Target, the bacterial sulfurtransferase complex subunit TusB: MLHIVKKLEQLTWLSRYLQCGDVLLLVEQAVYASKISSPYYRYLPCDSTVYALQEDLAARGWLEACAEPIHIINIAGFVDMTINFEKSISW

Starting design, a minibinder of 87 residues: QQYYDPDGRPVAINELHLEADTREARRRKARSLAALIRSRILASGKFVVLSSRVYEEDGRVVVRFVARRKKDGSLVILIFVFVRRGQ

Modelled complex:
Amino acid sequence: MLHIVKKLEQLTWLSRYLQCGDVLLLVEQAVYASKISSPYYRYLPCDSTVYALQEDLAARGWLEACAEPIHIINIAGFVDMTINFEKSISW
Amino acid sequence: QQYYDPDGRPVAINELHLEADTREARRRKARSLAALIRSRILASGKFVVLSSRVYEEDGRVVVRFVARRKKDGSLVILIFVFVRRGQ
Repeated sequence: MLHIVKKLEQLTWLSRYLQCGDVLLLVEQAVYASKISSPYYRYLPCDSTVYALQEDLAARGWLEACAEPIHIINIAGFVDMTINFEKSISW
Repeated sequence: QQYYDPDGRPVAINELHLEADTREARRRKARSLAALIRSRILASGKFVVLSSRVYEEDGRVVVRFVARRKKDGSLVILIFVFVRRGQ
């Protein structure tokens, strides 16, 4: 399942809903969690793939801040993900 | 939150950031994004696109596709919502 997260505070409880094979996509404000020094970085799942939207990172000057394990994708990659997952949830 | 159309079919609601200050600029950007989305849907090889619409609702731009899944012929509605910067 694809989980789309737009607010930092949503990360504090989201882990209860993640299952094996789930993918997390950070968009909007939530991209700030992508820096290792962020107070919210620790809530990112270690056993699920985490993506961050390039356009939202760039708009916030966060492209260089985004940690290496996090995959940066653009709008085309975002669309591909929504097509490839049978189910997605925007939190 | 999972969204469904009035017929109970699952839809993908994706909020994307738009950097456009006027209604006309938003519409131009939305048409460009709609073309990109259509190309990705077709490139996937999984769907036949039957129709598409671009419209504005509640200050958001909506791109809506009606498609038929090649695997089983089922009807799928794909919805992409674009919000202005700062919403």

The site on TusB includes a helical face bearing Ile75, Ala76, Phe78, Val79, Asp80, Thr82 and Ile83, with strands (Ile4, Ser88 to Ser90) and loops (Lys6, Glu28, Glu86) nearby. The binder meets it mainly through its first helix and second strand.

All structures are computed, and each outcome comes from comparing predicted interfaces, not from measurement. Each design makes one replacement in the current lead, initially the starting binder.

## Design 1: Glu15

Problem. Binder Glu15, on the second strand, lies near the like-charged target Glu28. Is the p.Glu15Gln variant worth pursuing for binding?

Solution. Not for binding; it is predicted to be about unchanged. Gln15 removes the charge and only grazes target Lys6, which suggests that the repulsion costs little.

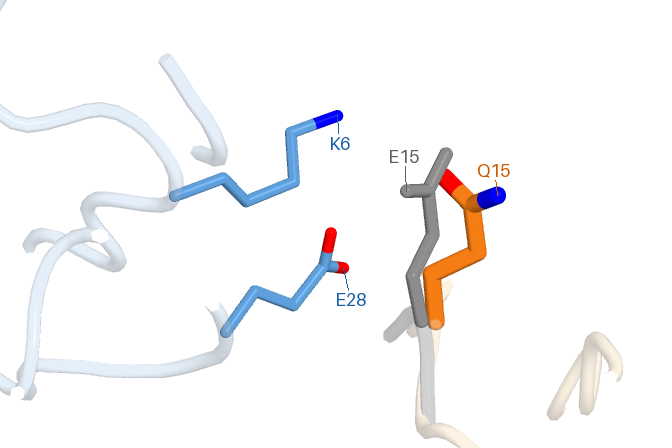
The p.Glu15Gln replacement beside target Lys6 and Glu28, with the old side chain gray, the new one orange and target residues blue. Only one of the repeated predictions is pictured each time, with dashes for its possible hydrogen bonds; the text counts only contacts that most of the models share.

## Design 2: Gln2

Problem. Binder Gln2, in the N-terminal loop, brushes target Ser88 and Ile89. For binding to the target, is the p.Gln2His variant an upgrade or a downgrade?

Solution. Neither; the prediction is a sideways move. His2 finds no lasting partner, so the faint original contacts seem dispensable.

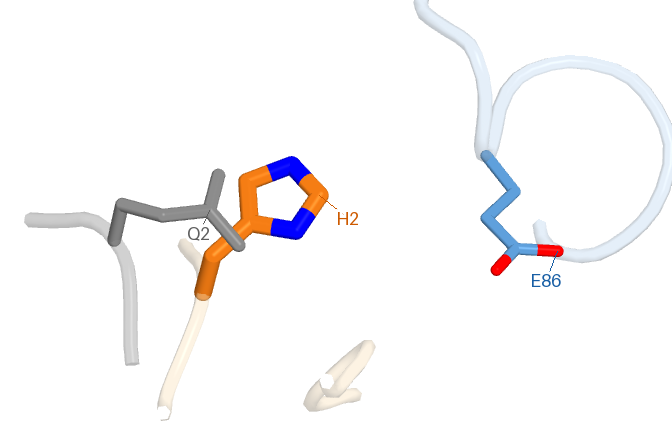
The p.Gln2His replacement near target Glu86, with the old binder laid onto the new pose.

## Design 3: Gln2

Problem. The same binder glutamine, skimming target Ser88 and Ile89, becomes a hydrophobic aromatic. Is p.Gln2Phe an upgrade?

Solution. No, more of a sidegrade in the model. Phe2 rests against target Ser90, but a small polar residue probably offers the ring little surface to bury.

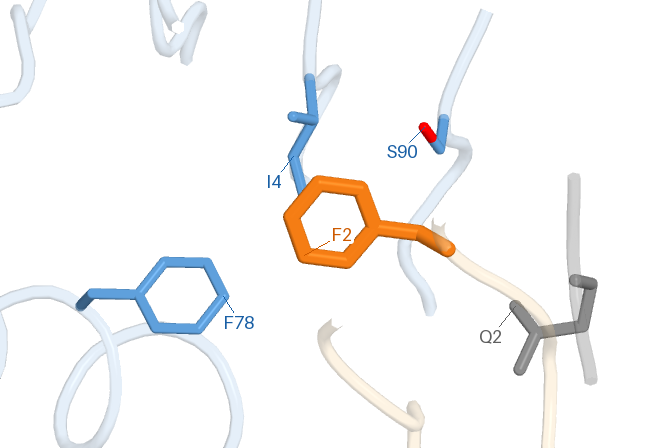
The p.Gln2Phe replacement with target Ile4, Phe78 and Ser90, the old binder overlaid on the new pose.

## Design 4: Ile13

Problem. Binder Ile13, on the second strand, only just reaches target Ser90. Is the p.Ile13Trp variant worth pursuing?

Solution. Not for binding, which is expected to stay about level. The pose shifts and binder His17 meets target Glu28, yet Trp13 still only grazes target Ser90. Its extra bulk apparently goes unused.

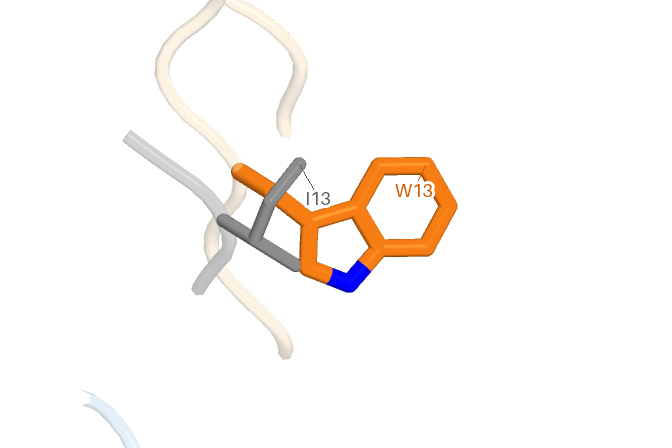
The p.Ile13Trp replacement, with no target residue close enough to draw.

## Design 5: Gln1

Problem. Binder Gln1 makes glancing contact with target Ser90. Is the p.Gln1Ser variant an upgrade or a downgrade?

Solution. Neither; computed binding hardly moves. Ser1 keeps the same light touch, so side-chain length seems unimportant here.

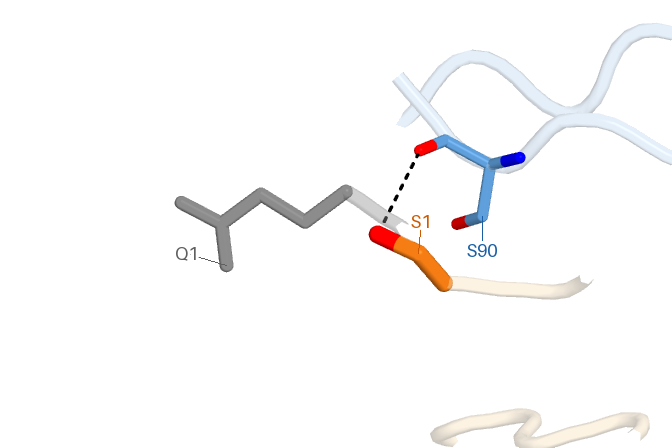
The p.Gln1Ser replacement beside target Ser90, with the old binder overlaid on the new pose.

## Design 6: Leu36

Problem. Binder Leu36, on the first helix, sits against target Ile75. Is p.Leu36Met an upgrade?

Solution. No, a predicted sidegrade. The flexible Met36 lies against target Ala76 and Val79 instead, plausibly trading one hydrophobic patch for another of similar worth.

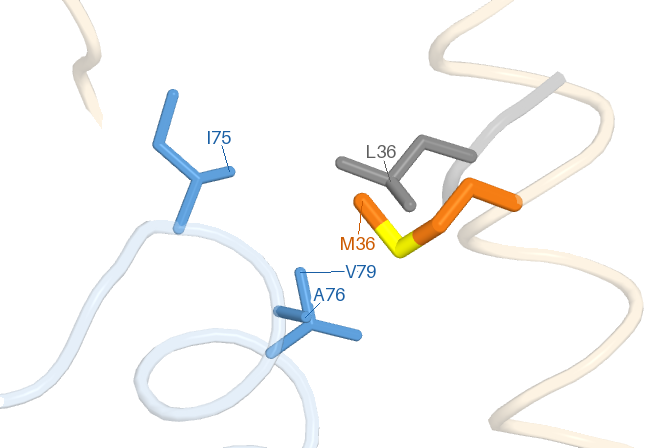
The p.Leu36Met replacement with target Ile75, Ala76 and Val79.

## Design 7: Ala35

Problem. Binder Ala35, on the same helix, has no consistent contact with TusB. Is the p.Ala35Arg variant worth pursuing for binding?

Solution. No, modelled binding is much the same. Arg35 finds no partner either. The pose shifts and binder Glu15 separates from target Glu28, again hinting that this repulsion is minor.

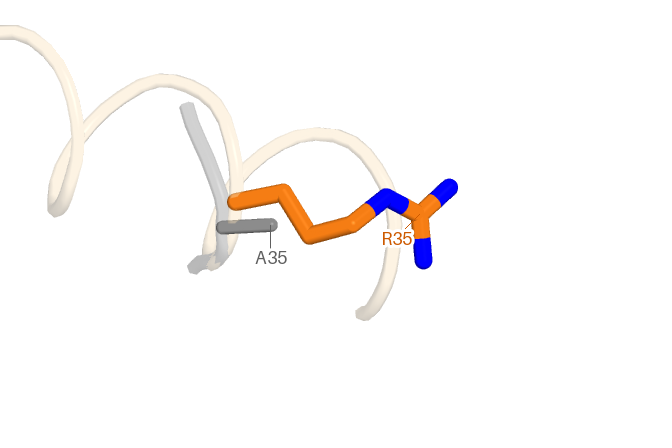
The p.Ala35Arg replacement, with no target residue near enough to show.

## Design 8: Ile41

Problem. Binder Ile41, on the first helix, leans on target Ile83. For binding to the target, is the p.Ile41Tyr variant an upgrade or a downgrade?

Solution. A large predicted upgrade, and it becomes the current lead. Tyr41 covers target Val79 and Ile83 and hydrogen-bonds to target Thr82. A ring tipped with a hydroxyl likely suits this hydrophobic surface with a polar group set into it.

The pose also shifts, which may contribute. Binder Asn14 now meets target Ile4 and hydrogen-bonds to target Ser88 and Ser90, while binder Glu15 moves clear of target Glu28. In exchange, binder Arg40 and Phe80 lose contact with target Ala76 and Val79, respectively.

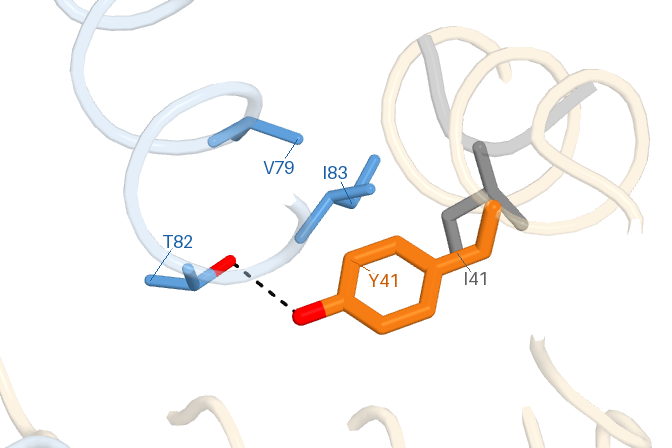
The p.Ile41Tyr replacement with target Val79, Thr82 and Ile83.

## Design 9: Tyr41

Problem. Binder Tyr41 spans target Val79 and Ile83 and hydrogen-bonds to target Thr82. Is p.Tyr41Leu an upgrade?

Solution. No, a predicted downgrade, so Tyr41 stays. Leu41 reaches only target Ile83, as isoleucine does; both presumably fall short for lack of the ring's reach and its hydroxyl. Binder Ile37 also loses target Val79, and the current lead's backbone hydrogen bond between binder Gln1 and target Ser90 disappears.

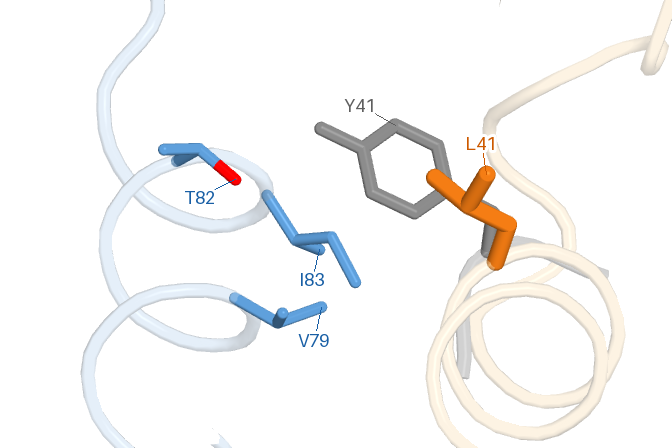
The p.Tyr41Leu replacement with target Val79, Thr82 and Ile83.

## Design 10: Ser52

Problem. Binder Ser52, on the third strand, has no stable partner on TusB. Is the p.Ser52Asp variant worth pursuing?

Solution. Not for binding; the prediction is essentially unchanged. Asp52 also stays out of contact, so its charge probably goes unfelt. Binder Asn14 slips off target Ile4 at no evident cost.

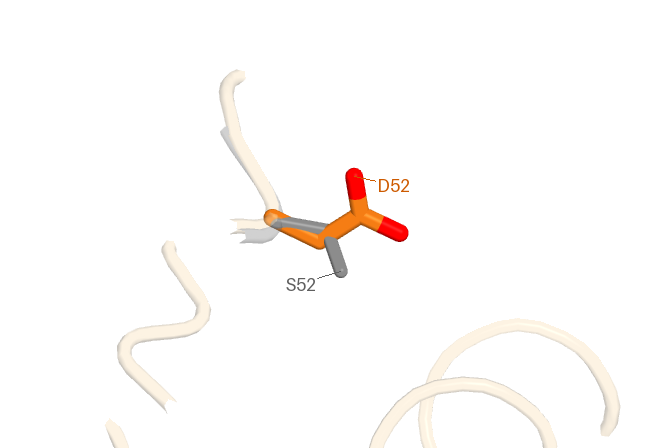
The p.Ser52Asp replacement, with no target residue close enough to draw.

## Design 11: Gln1

Problem. In the current lead, binder Gln1 and target Ser90 share a hydrogen bond between their backbones. Is the p.Gln1Ala variant an upgrade or a downgrade?

Solution. Neither; a sideways move in the model. Ala1 keeps the bond, as befits an interaction made by main-chain atoms.

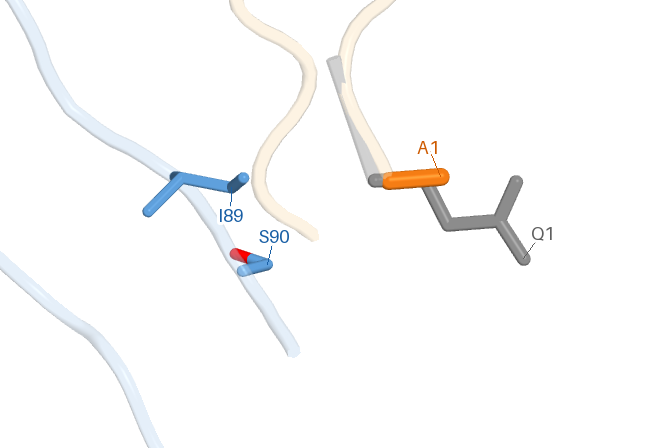
The p.Gln1Ala replacement with target Ile89 and Ser90.

## Design 12: Lys46

Problem. Binder Lys46, in the loop after the first helix, now only brushes target Ile83 and Asn84. Is p.Lys46Ile an upgrade?

Solution. No, more of a computed sidegrade. Ile46 merely grazes target Ile83, perhaps too peripheral to bury its hydrophobic surface. Binder Arg69 switches its hydrogen bond from the backbone of target Phe85 to that of target Glu86.

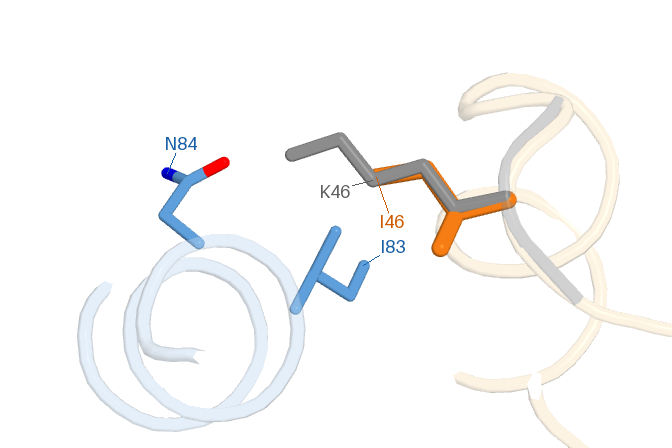
The p.Lys46Ile replacement with target Ile83 and Asn84.

## Design 13: Asn14

Problem. Binder Asn14, on the second strand, contacts target Ile4 and hydrogen-bonds to target Ser88 and Ser90. Is the p.Asn14Gln variant worth pursuing for binding?

Solution. No, predicted binding is about equal. The longer amide keeps target Ile4 and Ser88 and adds target Phe78, but gives up the bond to target Ser90. Gain and loss may cancel.

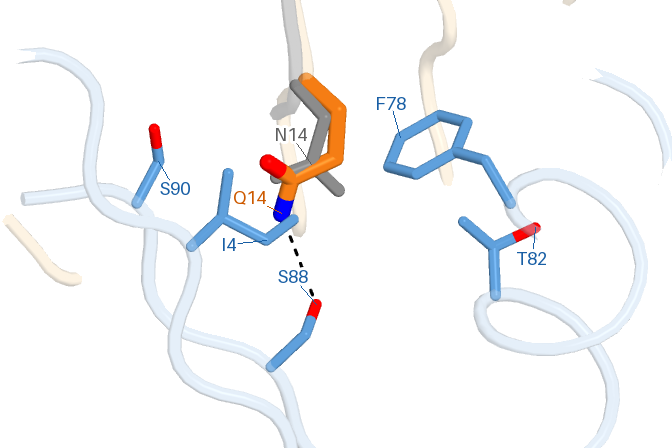
The p.Asn14Gln replacement with target Ile4, Phe78, Thr82, Ser88 and Ser90.

## Design 14: Phe47

Problem. Binder Phe47, on the third strand, presses against target Ile83. For binding to the target, is the p.Phe47Leu variant an upgrade or a downgrade?

Solution. A predicted downgrade, so Phe47 stays. Leu47 still meets target Ile83, joined by binder Ser44 and Lys46, and binder Ile13 gains a backbone hydrogen bond to target Ser90. However, binder Gln1 and Asn14 lose their bonds to that serine, and binder Leu78 leaves target Thr82. The ring may help hold the wider interface in register.

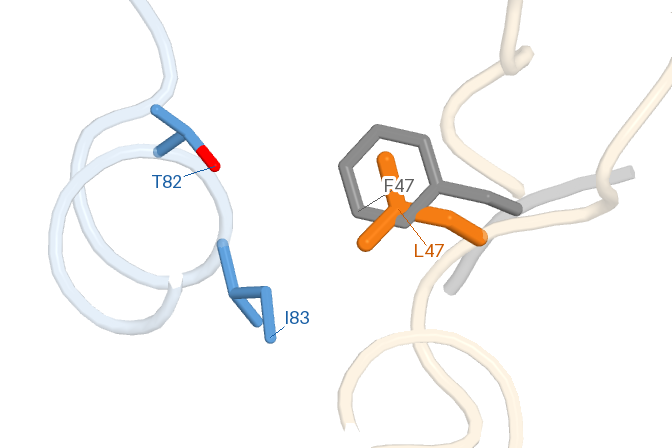
The p.Phe47Leu replacement with target Thr82 and Ile83.

## Design 15: Asn14

Problem. Binder Asn14 still lies against target Ile4, with hydrogen bonds to target Ser88 and Ser90. Is p.Asn14His an upgrade?

Solution. Yes, a large upgrade in predicted binding, and this design becomes the current lead. His14 keeps both hydrogen bonds while nestling among target Ile4, Phe78, Ser88 and Ile89. Binder Lys71 also settles against target Glu86. The flat imidazole ring, with its two nitrogens, likely succeeds by adding packing without sacrificing a polar partner, a combination that glutamine misses.

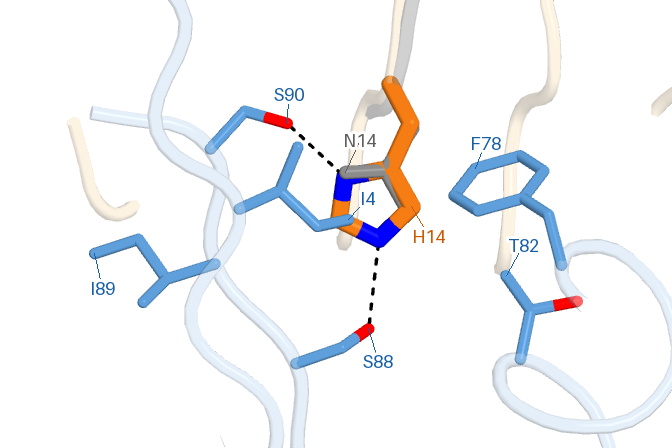
The p.Asn14His replacement with target Ile4, Phe78, Thr82, Ser88, Ile89 and Ser90.

## Design 16: Arg69

Problem. Binder Arg69, on the fourth strand, hydrogen-bonds to the backbone of target Phe85 and lies along target Glu86. Is the p.Arg69Gln variant worth pursuing?

Solution. Not for binding, which is modelled as roughly unchanged. Gln69 only skims target Glu86, and binder Lys71 loses its packing there. Binder Lys46 gains a hydrogen bond to the backbone of target Ile83, which may compensate.

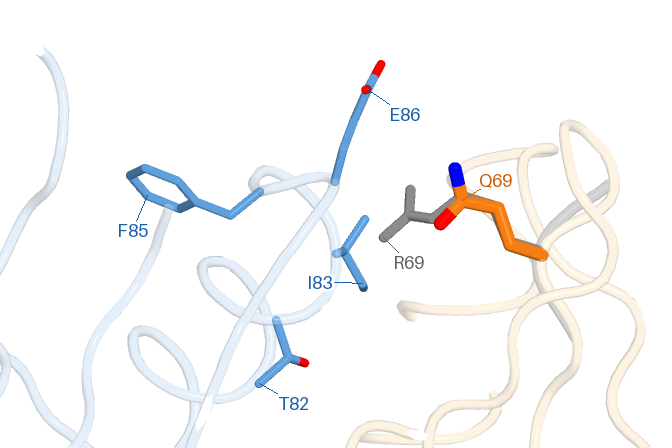
The p.Arg69Gln replacement with target Thr82, Ile83, Phe85 and Glu86.

## Design 17: Gln1

Problem. Binder Gln1 retains its main-chain hydrogen bond with target Ser90. Is the p.Gln1Gly variant an upgrade or a downgrade?

Solution. Neither; a predicted sideways move. Gly1 makes the same bond with no side chain at all, further suggesting that this position acts through its backbone.

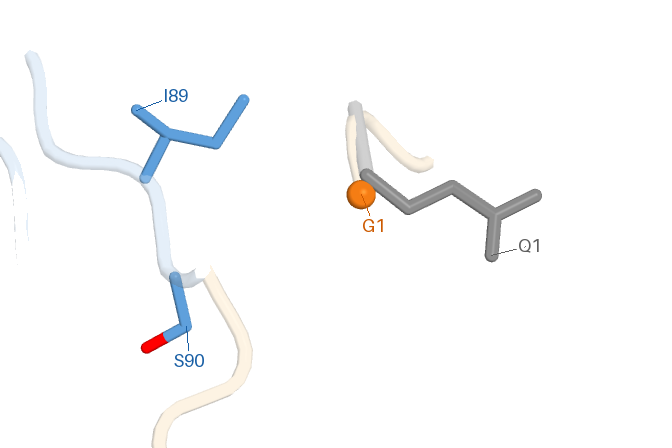
The p.Gln1Gly replacement with target Ile89 and Ser90.

## Design 18: Asp72

Problem. Binder Asp72 sits in a loop without lasting contact with TusB. Is p.Asp72Ser an upgrade?

Solution. No, the model gives a sidegrade. Ser72 grazes target Glu86, while binder Lys71 loses both its packing and its salt bridge there. A new hydrogen bond from binder Arg69 to the backbone of target Ile83 may offset this.

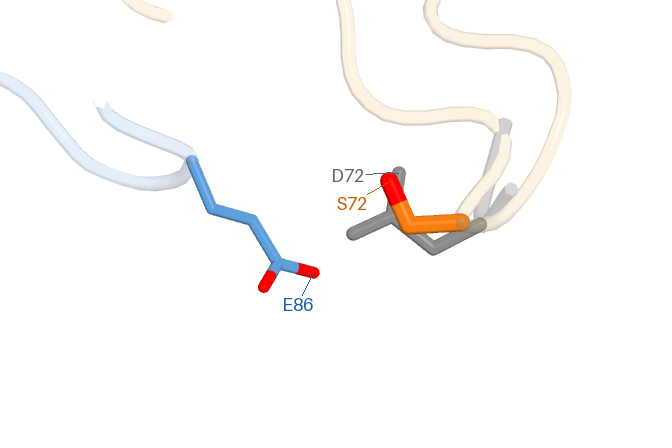
The p.Asp72Ser replacement with target Glu86.

## Design 19: Lys46

Problem. Binder Lys46 lightly touches target Ile83 and Asn84. Is the p.Lys46His variant worth pursuing for binding?

Solution. No, expected binding is about the same. His46 holds no regular contact, and binder Lys71 no longer packs against target Glu86. Both losses appear marginal.

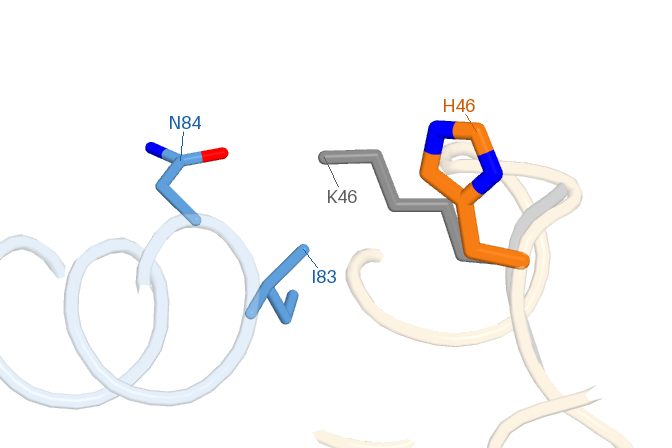
The p.Lys46His replacement with target Ile83 and Asn84.

## The overall best design

The best of the series carries p.Ile41Tyr and p.Asn14His and is predicted to bind far better than the start, with a confidently modelled interface.

Its sequence: QQYYDPDGRPVAIHELHLEADTREARRRKARSLAALIRSRYLASGKFVVLSSRVYEEDGRVVVRFVARRKKDGSLVILIFVFVRRGQ

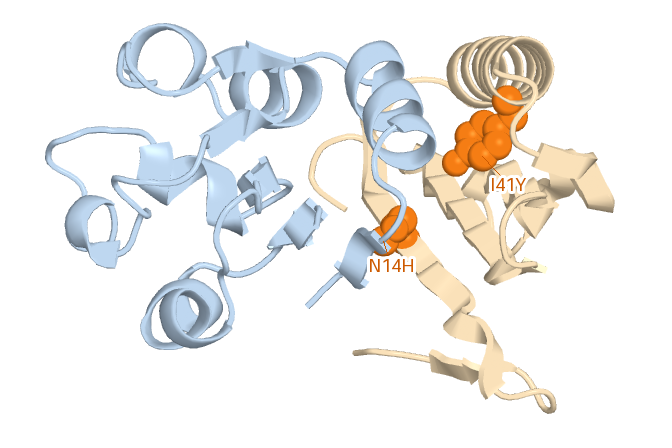
The whole final complex, with the target pale blue, the binder pale orange and the side chains that differ from the start as orange spheres.

Against TusB, the predictions favor rings that both pack and hydrogen-bond at two binder positions. At 41, tyrosine covers target Val79 and Ile83 while bonding to target Thr82. At 14, histidine fits against target Ile4 and Phe78 while bonding to target Ser88 and Ser90. They also favor keeping binder Phe47 against target Ile83.

Around these, the favored design covers the target's helical face with hydrophobic binder residues Leu16, Leu18, Leu33, Leu36, Ile37, Leu78 and Phe80. Binder His17 hydrogen-bonds to target Glu28, and binder Arg40 forms a salt bridge with target Asp80. Of this group only position 36 is varied, and it tolerates methionine, so the importance of the others is inferred from contacts alone.

The predictions argue against leucine or isoleucine at binder position 41, leucine at 47, and settling for an amide at 14. They show little return from the replacements tried at the binder's N-terminus, at peripheral positions such as 46, 69 and 72, or at positions that do not reach the target.